Changing a minibinder against a bacterial TIR domain protein

Our target was a TIR domain-containing protein from Pseudomonadota, possibly just one domain of it: MAESLFRIQTRTQFHEALLAAIEEAAYGGWPELRLCDGDYADWPLGDRRFVAALERWVTSRRRLVLLASTFDDVARRHARWVAWRKPWSHVVECRVNEEASELPCLLHAPGNLHLELVDRTTYRGTVSRERSDLVRGREIFDAVLQRSMPAFPATTAGL

The site combined an acidic helix with neighbouring strands and loops. Against it lay two helices of a 76-residue minibinder, which began as: GELSEEEIEEARELRESYAALLTFLARDIQALMRKLANSGGMSEEEKEAIKKALRAVIRVYAHRAEKYIEVSEKLS

This is the structural model for those sequences.
């Protein structure tokens, strides 16, 4: 039961756990990935390995949702990801939620996996496949999603 | 020269991260194998879902094991 829980304790472990989750999604054909973080500044979105894993995962029938407080750091820091998602505008949905004082830091794959940081500054968090964590993770994401608005359009002419 | 003190420390951190992840994935593989071994009462759809999940985790495990070897070679 608790044996399917992985503890994240460092930035490197966080990055490698995120990458492993995307790779598993690609091999397993997971239909949906959900990401949430205030700004994604310390995420590996623009890393070659991360974008390559997303490219292996993505098809026209997949859904990738990013929730954030702002996409400024994604636009500024994660150029490879920004370029990668342009042809995938019908798969990749970016949304902003400015109402919450602090957004959770998580990756949620419905029915498959939930990864979250409890403390973003020390990179303490968990990866879980437990049913209760999957239900809770879906509910956390849905609550933030419900009060979000579309953001960060895929067009190069988008302001 | 070769690796700076900073690069060695980064490589050690990465190796530890791979080892932790590999341990987690190995436990997942064992759990999925047990689930499949006990799947006699499940539908064919459920059995196929378990097999698909098992294949996916095995592939992630193999990929990370290669990375662990690569970083270990840099440190030796």
């Amino acid at each position: 039961m608790a044996e399917s829980l992985f503890r994240i304790q460092t930035r490197t472990q966080f990055h490698e756990a995120l990458l492993a989750a995307i790779e598993e999604a690609a091999y397993g054909g997971w239909p949906e990935l959900r990401l949430c973080d205030g700004d994604y500044a310390d995420w590996p979105l623009g890393d070659r390995r991360f974008v390559a894993a997303l490219e292996r995962w993505v098809t026209s029938r997949r859904r990738l949702v990013l929730l954030a407080s702002t996409f400024d750091d994604v636009a500024r820091r994660h150029a490879r990801w920004v370029a990668w998602r342009k042809p995938w505008s019908h798969v990749v949905e970016c949304r902003v939620n400015e109402e919450a004082s602090e957004l959770p830091c998580l990756l949620h794959a419905p029915g498959n996996l939930h990864l979250e940081l409890v403390d973003r500054t020390t990179y303490r968090g968990t990866v879980s496949r437990e049913r209760s964590d999957l239900v809770r993770g879906r509910e956390i994401f849905d609550a933030v999603l419900q009060r979000s608005m579309p953001a960060f359009p895929a067009t190069t002419a988008g302001l | 020269g070769e690796l700076s003190e900073e690069e060695i420390e980064e490589a050690r951190e990465l190796r530890e991260s791979y080892a932790a992840l590999l341990t987690f994935l190995a436990r997942d593989i064992q759990a999925l194998m047990r689930k499949l071994a006990n799947s006699g009462g499940m539908s064919e759809e459920e059995k196929e879902a378990i097999k698909k999940a098992l294949r996916a985790v095995i592939r992630v495990y193999a990929h990370r094991a290669e990375k662990y070897i690569e970083v270990s070679e840099k440190l030796s």

All structures and binding effects here were computed, so take them as plausible guesses rather than measurements.

The binder's first helix reached from the target's Glu16 across Phe6 to Arg129, while its second covered the target's Ala20, Glu23 and Tyr27. From here on, changes and positions refer to the binder, and residues with three-letter names are the target's unless I say otherwise.

The first mutant was F24Y/A56E. The phenylalanine had rested on Ser4, Leu5, Phe6 and Val127, and the alanine on Tyr27. The complex was predicted to be far less stable. No reliable pose emerged, though a glutamate may have been unwelcome beside the acidic helix.

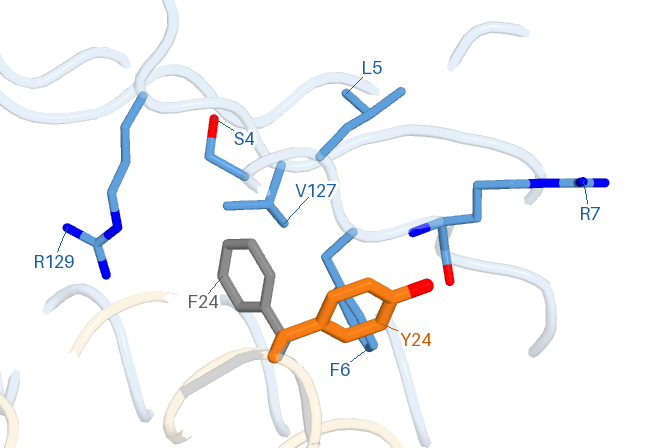
F24Y overlaid on the earlier pose near Leu5, Phe6 and Val127, with the old side chain gray, the new orange and target residues blue. Here and below, any dashes link polar atoms that lie close in one sampled model; only those that persist from model to model count as bonds in the text.

A20L/R59M replaced an alanine touching Phe6 and an arginine touching Tyr27. Next to the starting design, it was predicted to bind better, and both changes were kept. The leucine reached Gln13 as well as Phe6, and the methionine stayed on Tyr27. Either greasy side chain may have covered its aromatic partner better.

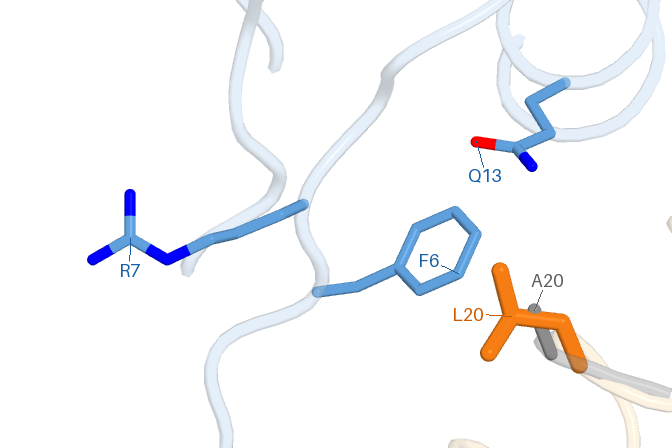
A20L beside the target's Phe6 and Gln13.

F24Y/K67L changed the ring lying on Leu5 and Phe6, and a lysine near Arg49. Predicted affinity rose, making this the best design so far. The tyrosine kept those contacts, and the leucine found no lasting partner. Removing repulsion between positive charges may have helped. Tyrosine's acceptance here cast suspicion on A56E in the first mutant.

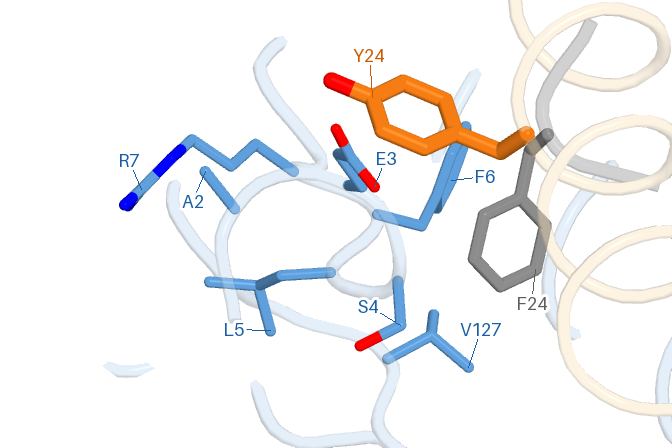
F24Y beside the target's Ser4, Leu5 and Phe6.

L14Q/L25F exchanged one leucine resting on Glu16 and another grazing Arg129. The binding prediction was essentially unchanged, so neither change stayed. The glutamine made only faint contacts, while the phenylalanine met Ala20 as the binder's Val60 left it, perhaps an even trade.

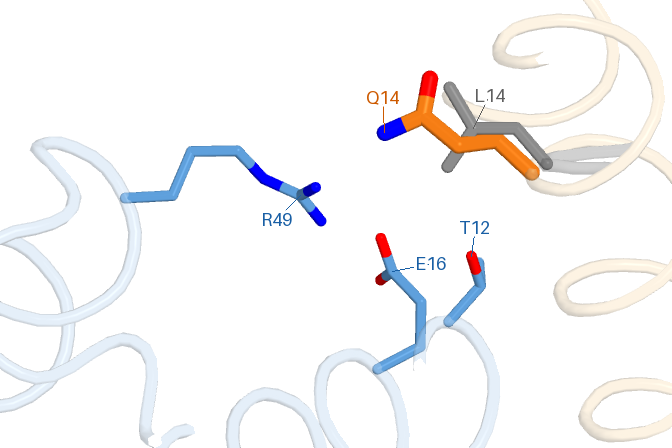
L14Q near the target's Thr12, Glu16 and Arg49.

Y24I/V60K replaced the tyrosine on Leu5 and Phe6, and a valine nestled among Ala20, Glu23, Glu24 and Tyr27. The modelled complex was far less stable and had no trustworthy pose. Losing the ring, forcing a long charged chain into the valine's place, or both could have been responsible.

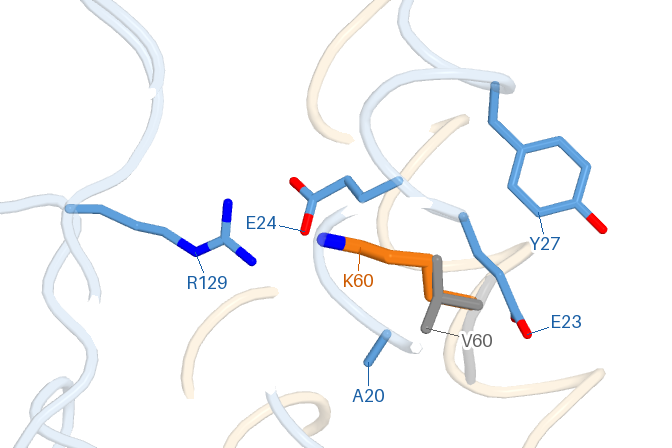
V60K overlaid on the earlier pose near Ala20, Glu23, Glu24 and Tyr27.

S17T/D28T changed a serine skimming Thr12, Gln13 and Glu16, and an aspartate salt-bridged to Arg129. This mutant was predicted to bind better and became the best design so far. At position 17, threonine settled against the serine's neighbours, plausibly through its extra methyl group. Position 28 still touched Arg129 without the bridge, and the binder's Tyr24 gained contact with Ser4 and a hydrogen bond to Arg129.

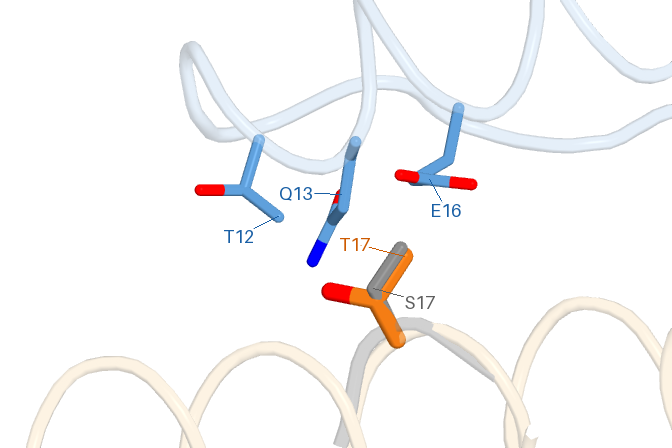
S17T beside the target's Thr12, Gln13 and Glu16.

T28E/R64Y altered the threonine on Arg129 and an arginine that touched Ala20 and paired with Glu23, close to Arg49. Expected affinity fell sharply. The binder adopted a different pose, with the new tyrosine against Ala75, Arg76 and Ala79, so the original site offered no direct explanation.

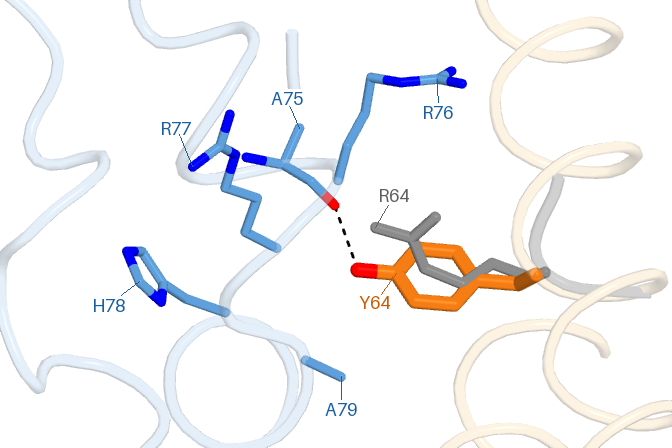
R64Y near Ala75, Arg76 and Ala79, with the old binder overlaid on the new pose.

L14Y/R27T replaced a leucine on Thr12 and Glu16, and an arginine on Glu3. The forecast was no real change in binding. The tyrosine kept the leucine's partners and the threonine shifted to Ser4, so the larger ring apparently added little.

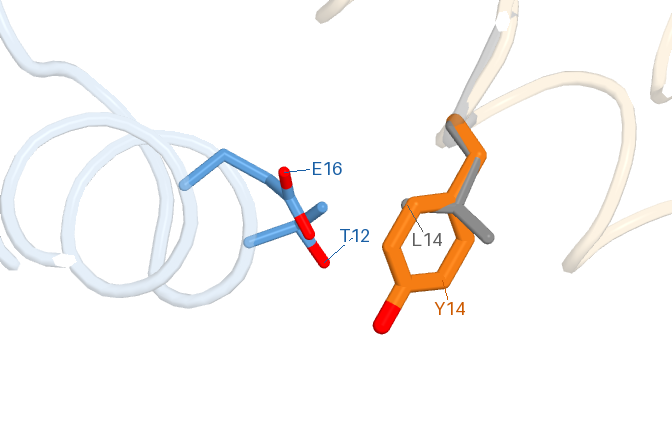
L14Y beside the target's Thr12 and Glu16.

L14Y/R27Y put tyrosines at both of those contact points. The complex was predicted to be about as stable as before. Position 14 again met Thr12 and Glu16, while position 27 only brushed Glu3, suggesting that this loop contact mattered little.

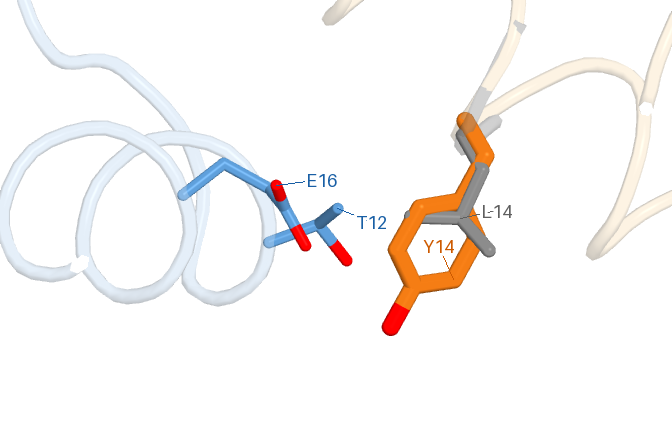
L14Y with the target's Thr12 and Glu16.

Y24L/V57P removed the tyrosine spanning Ser4, Leu5, Phe6 and Arg129, and a valine just reaching Glu24 and Arg129. Next to the best design so far, it was predicted to bind far worse. The leucine lost Leu5 and the hydrogen bond to Arg129. Proline, lacking a backbone hydrogen-bond donor, may also have disturbed the second helix.

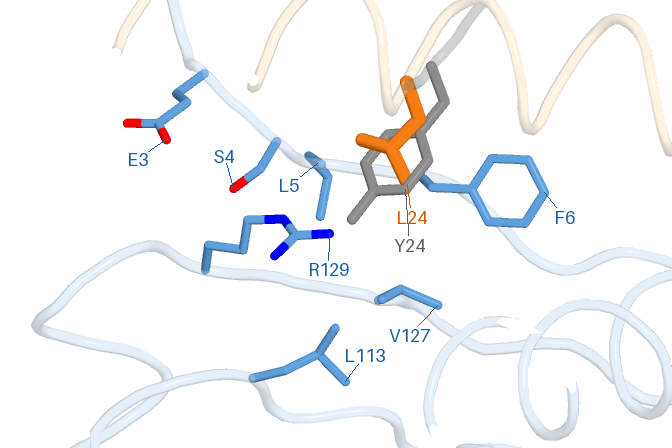
Y24L among the target's Ser4, Leu5, Phe6 and Arg129.

Y24I/V57Y replaced that same well-connected tyrosine and marginal valine. Computed affinity dropped steeply. The isoleucine also missed Leu5 and Arg129, although the tyrosine at 57 leaned on Glu24 and hydrogen-bonded to Arg129. The recurring pattern suggested that position 24 needed a flat ring.

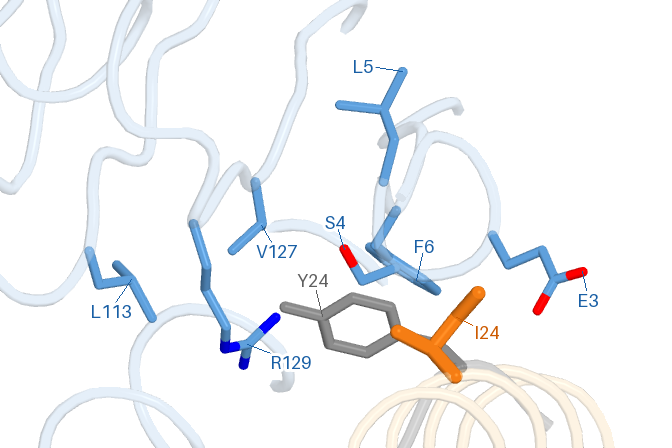
Y24I among the target's Ser4, Leu5, Phe6 and Arg129.

E13R/Y24H changed a glutamate hydrogen-bonded to Thr12, along with the tyrosine over Phe6. The prediction for binding was about even. The arginine scarcely reached Thr12. The histidine lost Leu5 but lay on Phe6 and hydrogen-bonded to Ser4 and Arg129, so a smaller, polar ring seemed sufficient.

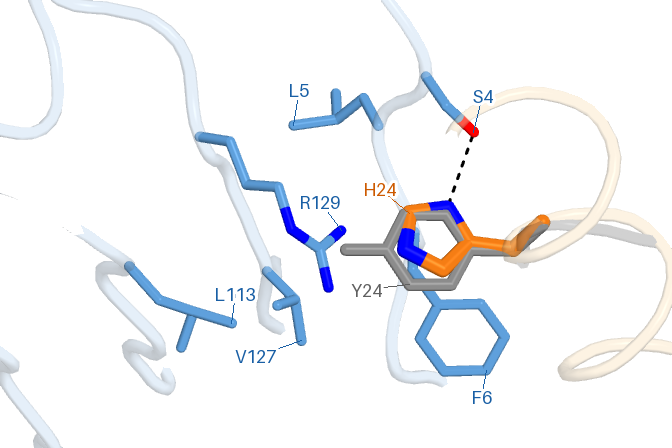
Y24H among the target's Ser4, Phe6 and Arg129.

E13M/R34E replaced the glutamate on Thr12 and an arginine salt-bridged to Glu3. The modelled complex stayed roughly as stable. The methionine grazed Thr12 and the new glutamate had no consistent partner, suggesting that both polar links at the rim were dispensable.

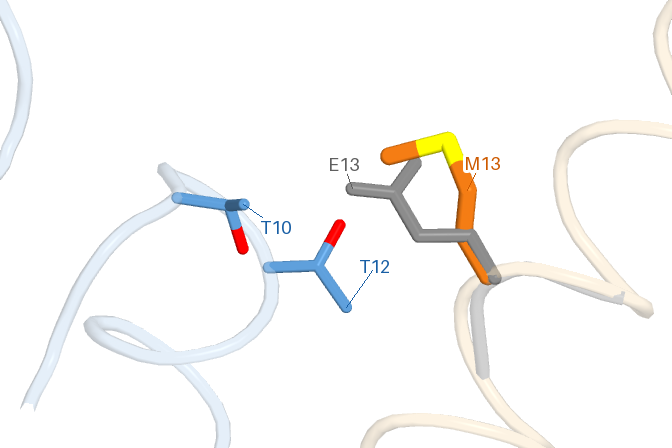
E13M near the target's Thr10 and Thr12.

R27E/A56M changed the arginine on Glu3 and the alanine on Tyr27. Compared with the best design so far, it was expected to bind worse. The glutamate only skimmed Ser4. The methionine covered Tyr27 and Gly28, but position 20 left Phe6 and position 60 left Ala20, as if the added bulk had nudged the binder aside.

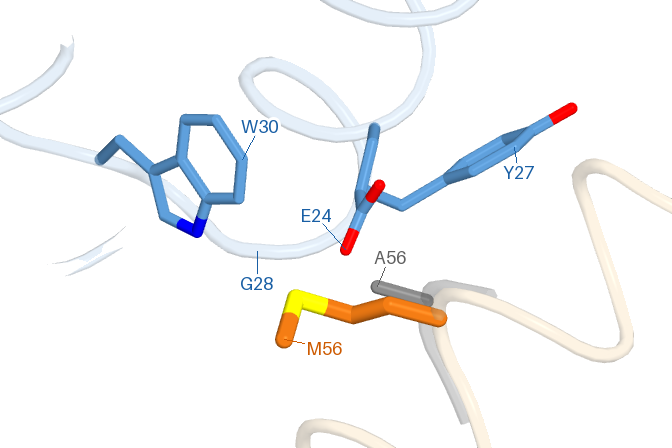
A56M near the target's Glu24, Tyr27 and Gly28.

Y18R/R27Q exchanged a tyrosine against Glu16 and the arginine against Glu3. Predicted affinity held about steady. The new arginine formed a salt bridge with Glu16 but sat near the positive Arg49, and the glutamine had no lasting contact. Looser packing at positions 20 and 60 may have offset new charge pairs here and elsewhere.

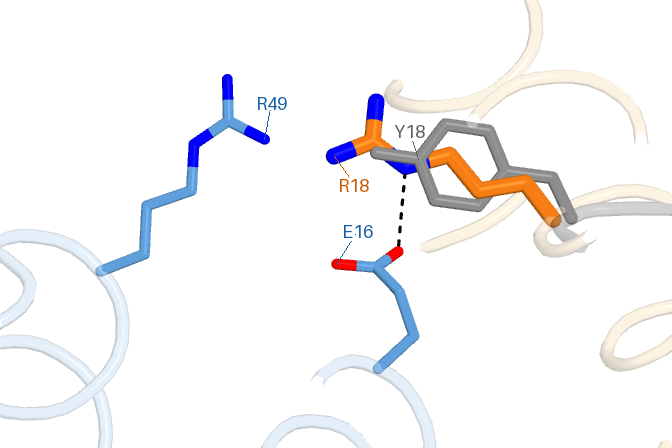
Y18R beside the target's Glu16 and Arg49.

R27E/V60T altered the arginine on Glu3 and the valine seated on the acidic helix. The computed verdict on binding was little change. Threonine, shaped much like valine, kept Ala20 and Tyr27 while losing Glu23 and Glu24. Since R27E was tolerated here, A56M became the likelier cause of the earlier loss.

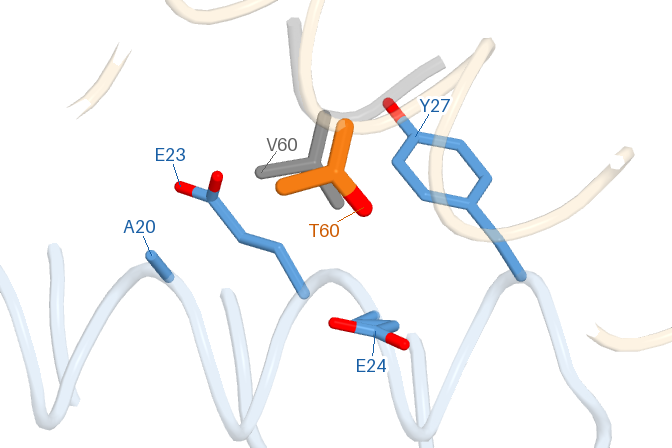
V60T among the target's Ala20, Glu23, Glu24 and Tyr27.

Y24F/R27N removed the hydroxyl from the tyrosine bonded to Arg129 and shortened the side chain on Glu3. The complex was predicted to be similarly stable. The asparagine kept Glu3, and the phenylalanine touched Ser4, Leu5, Phe6, Val127 and Arg129, implying that the ring mattered more than its hydroxyl.

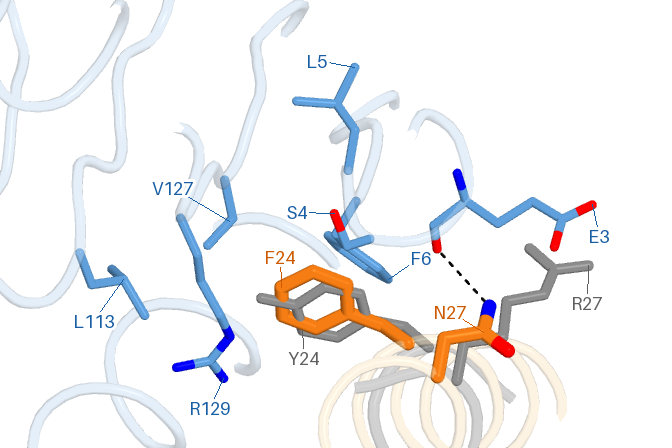
Y24F/R27N near the target's Glu3, Phe6, Val127 and Arg129.

T28E/R64V replaced the threonine on Arg129 and the arginine paired with Glu23. It was predicted to bind about as well as the best design so far. The glutamate touched Arg129 and hydrogen-bonded to Ser4, while the valine made no regular contact. The Glu23 bridge thus looked expendable, pointing to the tyrosine as the likelier problem in T28E/R64Y.

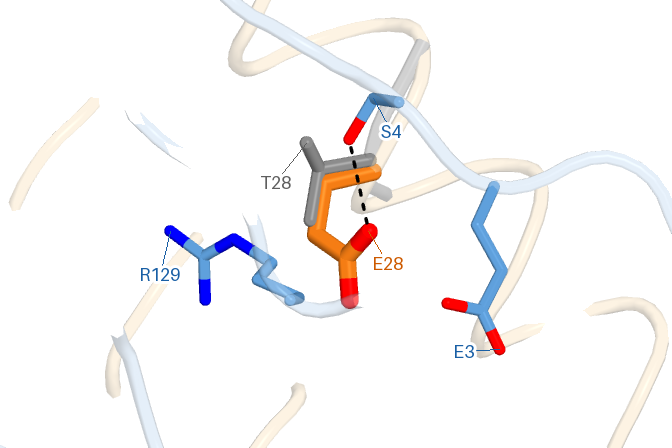
T28E near the target's Glu3, Ser4 and Arg129.

The best design overall was the sixth mutant, carrying S17T/A20L/F24Y/D28T/R59M/K67L. It had a confidently modelled interface and was predicted to bind far better than the start: GELSEEEIEEARELRETYALLLTYLARTIQALMRKLANSGGMSEEEKEAIKKALRAVIMVYAHRAELYIEVSEKLS

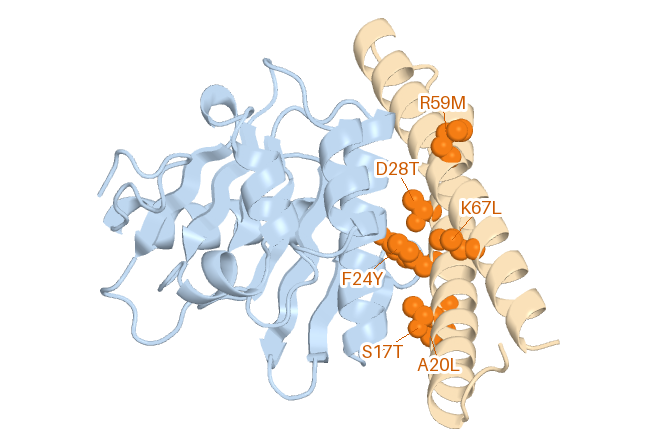
The final complex, with the target pale blue, the binder pale orange and changed side chains as orange spheres.

So what did this target want? The predictions favored an aromatic ring at position 24 over Phe6, whether tyrosine, phenylalanine or histidine. Against the acidic helix they favored compact side chains, with alanine at 56 and valine or threonine at 60. Gains came with leucine at 20 and methionine at 59, each against a target ring, with an uncharged 67 alongside tyrosine at 24, and with threonines at 17 and 28. Because the changes came in pairs, none earned sole credit.

Positions 13, 14, 27 and 34 were forgiving, and extra salt bridges brought no clear predicted gain. With the same caution about pairs, the predictions argued against leucine or isoleucine at 24, charge or bulk at 56, proline or tyrosine at 57, lysine at 60 and tyrosine at 64.